Researcher: The target is an ester cyclase from Nannocystis sp., possibly just one domain of it. The site is a mostly helical surface beside a strand, and the binder is a 65-residue minibinder.

Target sequence: MTQWNPSQQHLLDMWQKHMYSEFVLKDVDMALSTMTDDPYVLCVPVGNGGYGQAGVRRFYGEQFFTGMPADIQSTQVALTIAENTLIEESVISFTHDIPMAWMLPGVGPTGRRVELAFIGVISFHDGKICSERLYWDQASVLVQLGVIDRGTPAVCGVEPARLLQDPSKLAGRTLA

Starting binder: MTRLEKFIERLMDLAKRSEKKDPEKAAEIVAYARDAIDKYPDDDEEDLEFKIWQAIKELERLINQ

Predicted starting complex, target first:
């Protein structure tokens, strides 16, 4: 089991306080208190987010906190902590029963179940979050929602997220 | 039930399940949470809730390994 040194533990505590503010407290001010004076948040696959304290506040309040389905869950796959960067790999799951502008702009609620591989890359300055960059496979999500057709050979649905949680199933996998 | 009570209930459930996976690590995580609870009258209640939540996340990670 990996034990974090004190510097790494501080970064993890700060990131966890940030997540706690977002998902448990739903408190924009508390979330921003974990961030530097000129932060940013970027949802890379859709080019959405916020810049600066005011921009991040608007993004969290108008899109992110209100775009979290009630049954959303996250299962950590891996956690890497460097000198000023934390990378969290996870599988996120939810039922798409509300508008989710931060992840799915222009897509109304489908009622469909989604499971996706998700990466957060968190950069720190002086022990506070200066950037939060979020990555996922948008094509995989859109296939699972029925927005695009699985007939495209290079596109997977839920399968990579499940393989990430049980890689041994690669042994039985046949390339199409 | 309060948020803290729900968290403590969740923690106890996860602790039982985690012992099967890694009893030493599970005990370490529970000891952290117990120490936070023992200091509660002298500490911020919000900070206690957060520390219990952190322990929950560590136990969830342990179960999913």
């Amino acid at each position: 089991m990996t034990q974090w040194n004190p510097s790494q533990q501080h970064l993890l505590d700060m990131w966890q306080k940030h997540m706690y503010s977002e998902f448990v407290l739903k408190d924009v001010d508390m979330a921003l208190s974990t961030m530097t004076d000129d932060p940013y948040v970027l949802c890379v696959p859709v080019g959405n987010g916020g810049y600066g304290q005011a921009g991040v506040r608007r993004f969290y309040g108008e899109q992110f906190f209100t775009g979290m389905p009630a049954d959303i869950q996250s299962t950590q796959v891996a956690l890497t902590i460097a000198e000023n960067t934390l990378i969290e790999e996870s599988v996120i799951s939810f039922t798409h029963d509300i508008p989710m502008a931060w992840m799915l702009p222009g897509v109304g609620p489908t009622g469909r179940r989604v499971e996706l591989a998700f990466i957060g890359v968190i950069s720190f300055h002086d022990g506070k979050i200066c950037s939060e960059r979020l990555y996922w496979d948008q094509a995989s999500v859109l296939v699972q929602l029925g927005v695009i057709d699985r007939g495209t050979p290079a596109v997977c649905g839920v399968e990579p997220a499940r393989l990430l949680q049980d890689p041994s199933k690669l042994a039985g996998r046949t390339l199409a | 039930m309060t948020r803290l009570e729900k968290f403590i209930e969740r923690l106890m459930d996860l602790a039982k399940r985690s012992e099967k996976k890694d009893p030493e690590k599970a005990a370490e995580i529970v000891a952290y949470a117990r120490d936070a609870i023992d200091k509660y009258p002298d500490d911020d209640e919000e900070d206690l809730e957060f520390k219990i939540w952190q322990a929950i996340k560590e136990l969830e990670r342990l179960i999913n390994q």

How do they meet?

Modeller: All structures and binding effects here are computed, not measured. The binder's third helix lies along target D13 to V24 and reaches T75 and Q76 on the strand. Its first helix touches target Y20 and V24. Each mutant is compared with the parent sequence, the best design so far.

Researcher: What's the predicted binding outcome of E46D+Q54Y?

Modeller: A large reduction. Binder E46 only grazes target L25 and M30, but Q54 hydrogen-bonds to target D13 and Q16. Tyrosine may be too bulky to replace it, though either edit could explain why the mutant has no reliable placement.

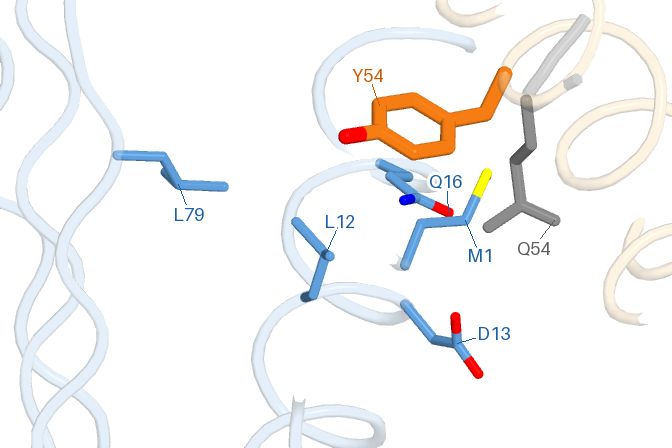
Q54Y near target D13 and Q16, with old side chains gray, new ones orange and target residues blue. Each close-up shows one of several predicted models, with close polar atoms joined by dashes; some don't hold up in repeat predictions, and the text doesn't count them.

Researcher: Up, down or flat: modelled binding after E58P+Q65N?

Modeller: Far down, with the binding mode uncertain. Neither binder residue has a steady target contact in the parent. Proline lacks a backbone NH, so it plausibly disrupts the third helix.

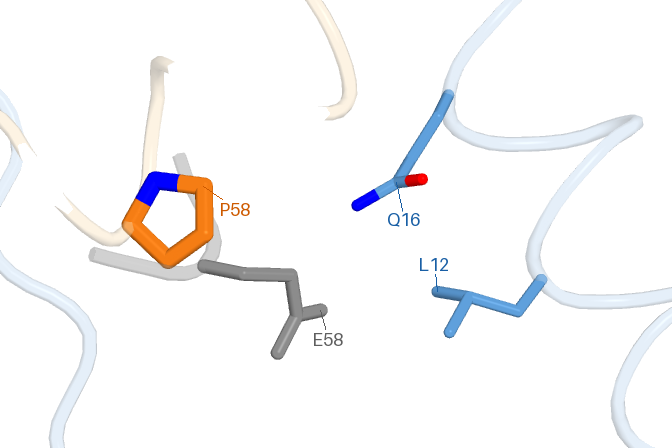
E58P near target L12 and Q16.

Researcher: Would E46W+N64Q be a stronger or weaker candidate for binding?

Modeller: Neither; it is predicted to be about equivalent. Binder W46 lies against target K17, Y20, L25 and M30, but Q64 loosens the contact with T75, and binder W53 leaves M19. Gains and losses may cancel, and the parent stays.

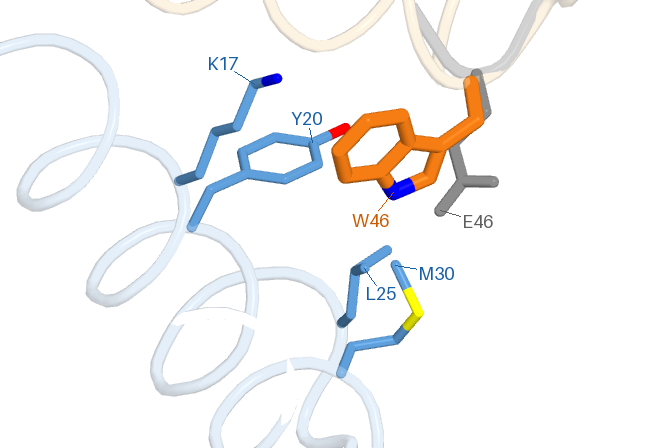
E46W with target K17, Y20, L25 and M30.

Researcher: Is predicted binding lower or higher after F7R+D22M?

Modeller: Much lower, with no dependable docking. Binder F7 rests against target Y20, while loop residue D22 has no lasting contact. Putting a charge in place of that nonpolar ring is the likelier cause.

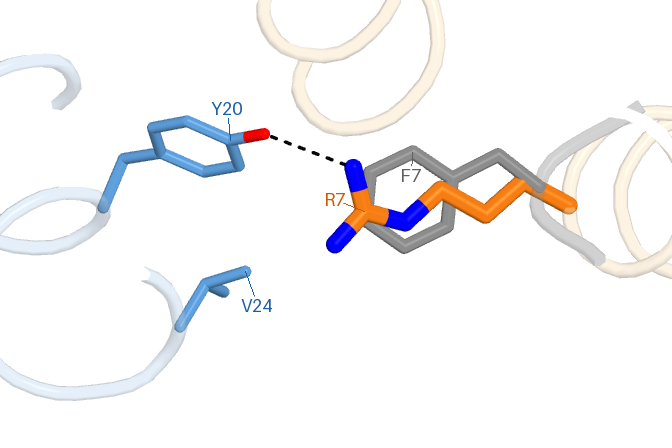
F7R near target Y20 and V24.

Researcher: What does F7M+E49V do to computed binding?

Modeller: It reduces it sharply, leaving the placement unresolved. Both binder residues engage target Y20 in the parent. Methionine lacks F7's ring, and valine cannot make E49's side-chain hydrogen bond. Either loss could matter.

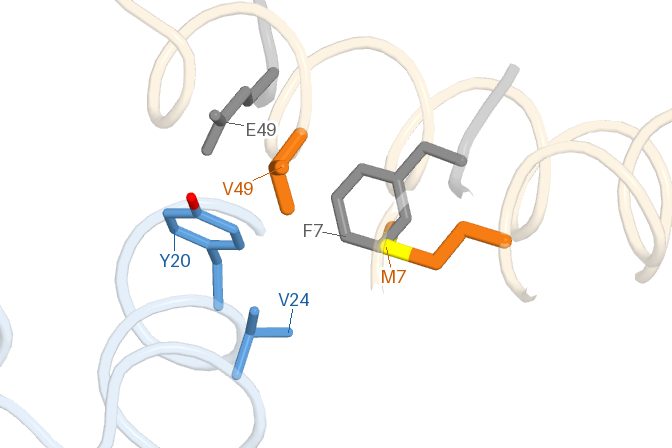
E49V+F7M near target Y20 and V24.

Researcher: And F7V+E46L: up, down or flat?

Modeller: Far down in the prediction, without a clear binding mode. Valine may be too short to replace binder F7 against target Y20, though leucine at 46, near target L25 and M30, may contribute.

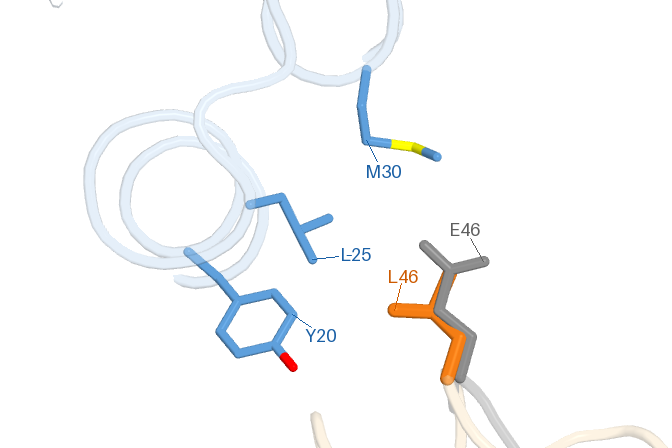
E46L near target Y20, L25 and M30, with the mutant laid onto the parent's pose.

Researcher: Is W53F+K57L a stronger or weaker candidate?

Modeller: Stronger, the predictions suggest, and it becomes the parent sequence. Binder F53 keeps tryptophan's contacts with target M19, Y20 and V24 but gives up Q16. Binder L57 now covers Q16, where lysine had no steady contact. Binder E46 settles against Y20 and L25, and E49 against Y20, while F7 leaves Y20. The smaller ring and nonpolar neighbour may seat the helix better together.

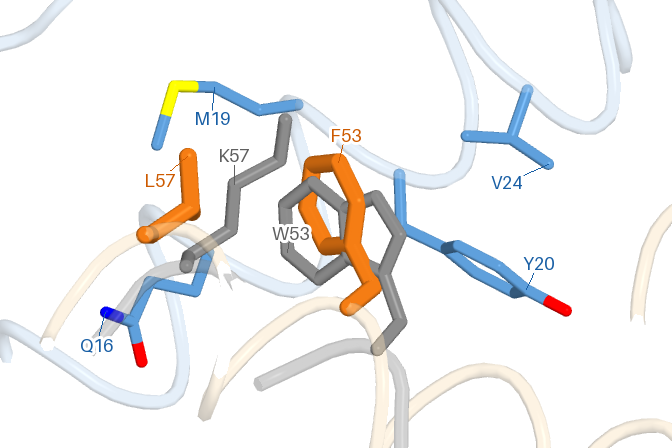
W53F+K57L with target Q16, M19, Y20 and V24.

Researcher: Does E46Y+Q54R lower or raise modelled binding?

Modeller: It lowers it greatly, and the docking becomes unreliable. In this parent, binder E46 touches target Y20 and L25, with a backbone hydrogen bond to Y20. Q54 bonds to D13 and Q16, and arginine may be too long for that arrangement, although the edits aren't separated.

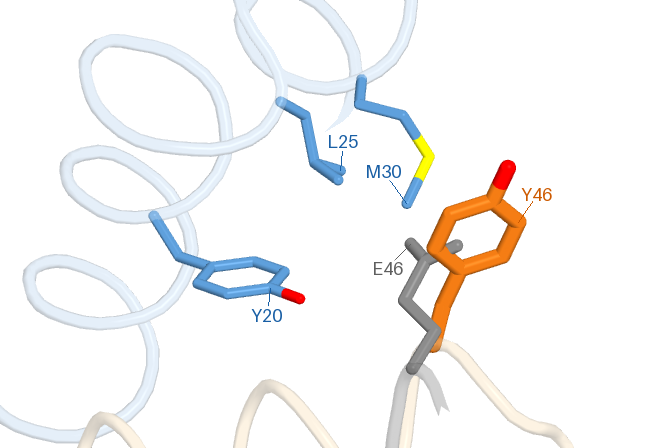
E46Y near target Y20, L25 and M30.

Researcher: What's the predicted outcome of E60M+N64Q?

Modeller: A reduction. Binder E60 brushes target S74, T75 and Q76, and N64 hydrogen-bonds to Q76's backbone. Neither replacement holds a contact, and the binder sits differently, suggesting that this end helps position the helix.

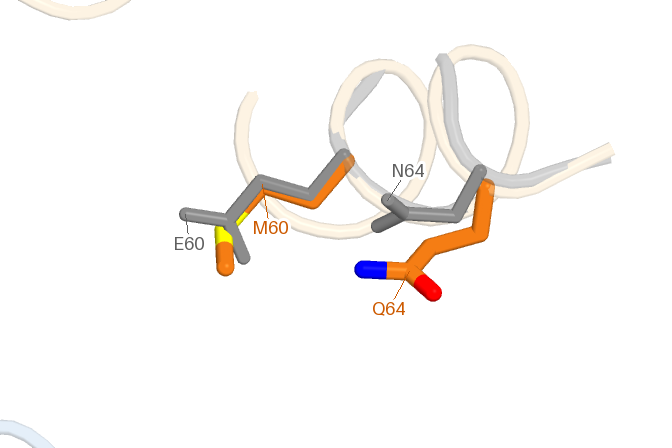
N64Q+E60M, with the old binder laid onto the new pose and no target residue close enough to draw.

Researcher: Up, down or flat after L11V+R61N?

Modeller: Up, as modelled, so both edits carry forward. Binder position 11 has no steady target contact either way. N61 keeps arginine's hydrogen bond and packing with target Q76 but loses L79, and binder N64 loses its backbone bond to Q76. These contacts don't explain the gain.

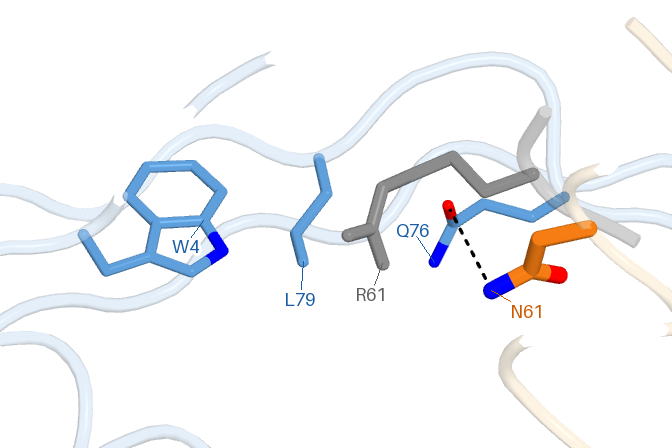
R61N near target W4, Q76 and L79.

Researcher: Would E45P+E49S make a stronger or weaker candidate?

Modeller: Weaker, by prediction. Binder S49 still hydrogen-bonds to target Y20 but is apparently too short to lie against it. Binder E46 gains a bond to Y20, while F53 loses M19. Position 45 stays clear of the target, though proline could alter the helix.

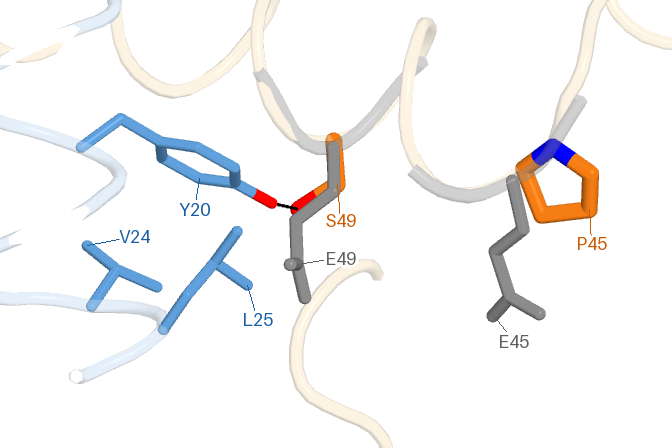
E49S+E45P near target Y20, V24 and L25.

Researcher: Is computed binding lower or higher with E46V+N64Y?

Modeller: Lower. Binder E46 lightly touches target Y20, L25 and M30, whereas valine grazes only Y20. Binder Y64 meets T75 as asparagine does. Such modest changes leave the cause unclear.

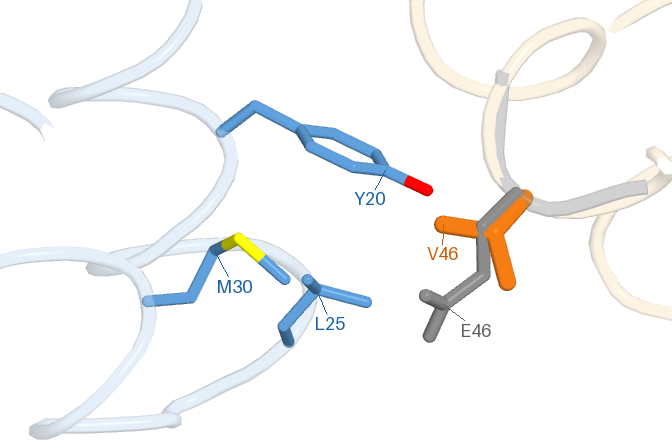
E46V near target Y20, L25 and M30.

Researcher: What outcome is expected from E46Y+E49I?

Modeller: A large reduction, with no trustworthy placement. Isoleucine cannot supply binder E49's side-chain hydrogen bond to target Y20. That is a plausible cost, but the neighbouring tyrosine at 46 could share responsibility.

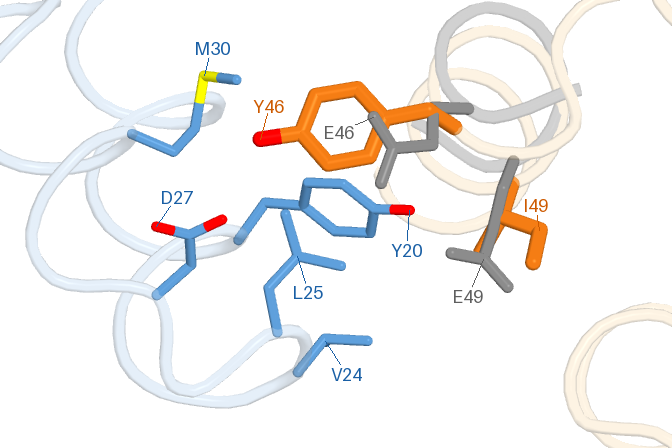
E46Y+E49I near target Y20, V24, L25 and M30.

Researcher: Does E46K+E49Y send predicted binding up, down or nowhere?

Modeller: Far down, again without a settled binding mode. Lysine reverses the charge near target L25 and M30. Tyrosine at binder 49 can hydrogen-bond, but perhaps not in the geometry that target Y20 requires.

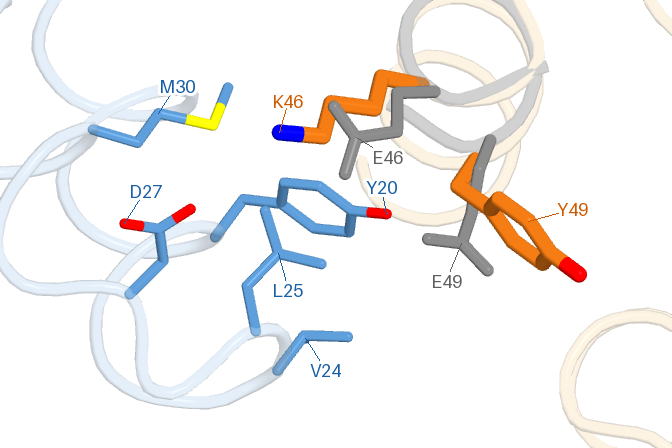
E49Y+E46K near target Y20, V24, L25 and D27.

Researcher: Stronger or weaker with F53K+N61Q?

Modeller: Much weaker in the prediction, and uncertainly docked. Binder F53 sits on target M19, Y20 and V24, a hydrophobic patch where lysine's charge is probably costly. Glutamine also lengthens binder N61, the partner of Q76, but the still longer arginine bonds there too.

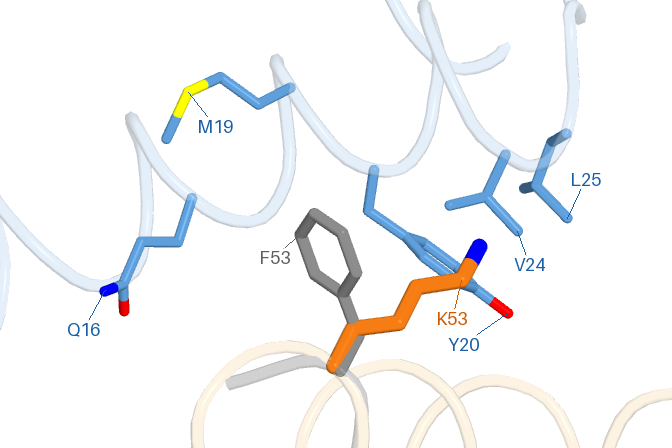
F53K near target M19, Y20 and V24, with the mutant laid onto the parent's pose.

Researcher: Is modelled binding lower or higher after R3S+F7Y?

Modeller: Much lower, with the placement in doubt. Binder R3 and F7 both rest against target V24. Serine lacks arginine's reach, and tyrosine brings a hydroxyl to a nonpolar contact, so either could be responsible.

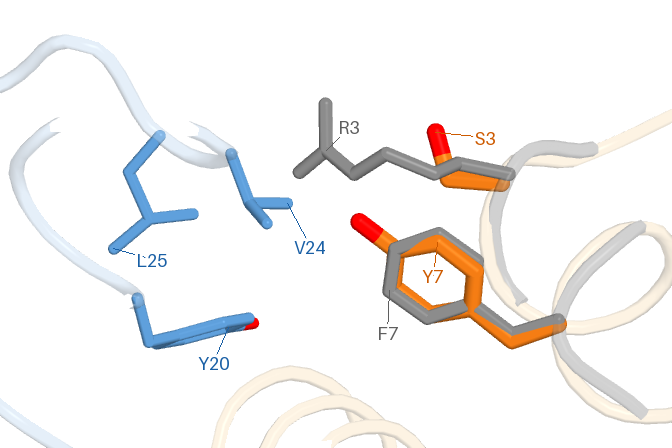
F7Y+R3S near target Y20, V24 and L25, with the mutant laid onto the parent's pose.

Researcher: What's the computed outcome of K25R+Y40L?

Modeller: An improvement, giving a new parent sequence. Binder R25 only skims target M1, as lysine does, and loop position 40 has no steady contact before or after. However, binder E28, in the second helix, now lies against M1 and hydrogen-bonds to its backbone. The benefit may therefore be indirect.

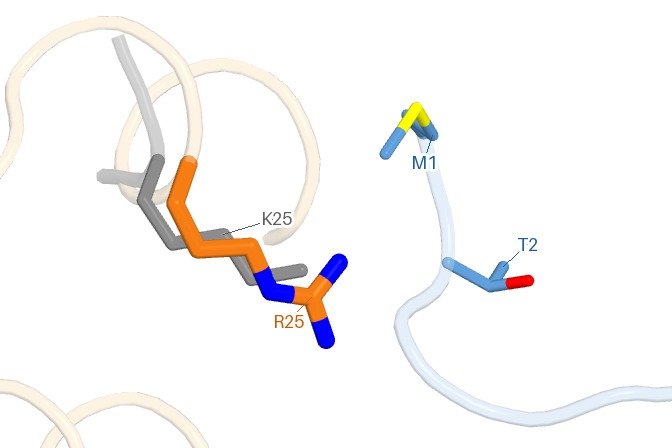
K25R near target M1 and T2.

Researcher: Up, down or flat for R3N+E28D?

Modeller: Predicted far down, with no reliable docking. Binder R3 hydrogen-bonds to the backbone of target V24, and E28 to that of M1. Both replacements are shorter and may fail to reach.

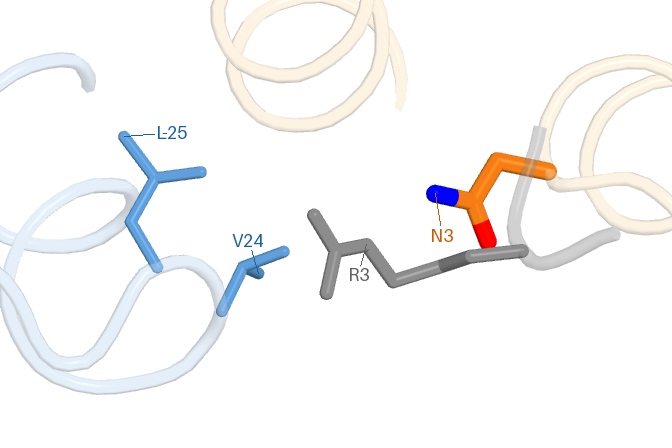
R3N near target V24 and L25, with the mutant laid onto the parent's pose.

Researcher: Which design comes out best overall?

Modeller: The one carrying L11V+K25R+Y40L+W53F+K57L+R61N. It is predicted to bind far better than the start, with a confidently modelled interface that also includes a hydrogen bond from binder E58 to target Q16.

Final binder: MTRLEKFIERVMDLAKRSEKKDPERAAEIVAYARDAIDKLPDDDEEDLEFKIFQAILELENLINQ

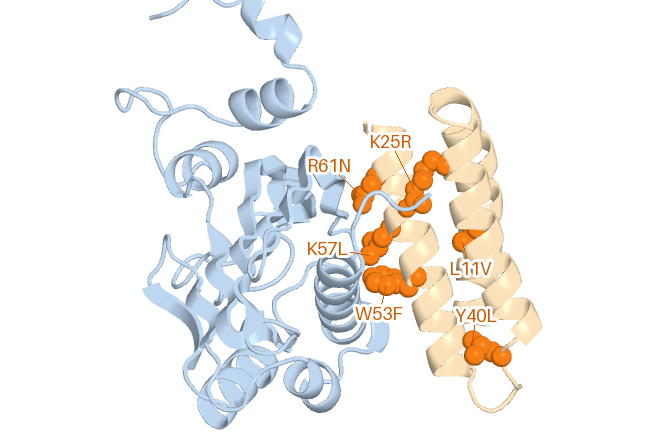
The final complex, with the target pale blue, the binder pale orange and side chains that differ from the start as orange spheres.

Researcher: What does this target want from a binder?

Modeller: Since edits come in pairs, individual preferences are inferences. The predictions favor nonpolar side chains at the centre: binder F53 on target M19, Y20 and V24, F50 on Q16, K17 and Y20, L57 on Q16, and F7 on V24.

Around these, they favor hydrogen-bonding side chains of suitable reach: binder E49 for target Y20, Q54 for D13 and Q16, N61 for Q76, and R3 and E28 for the backbones of V24 and M1. Binder N64 rests by T75, and position 46 accommodates glutamate or, in one mutant, tryptophan.

They disfavor charge at binder 7 or 53, proline in the third helix, shorter residues at 3 or 28, and the tested replacements of F7, E49 and Q54.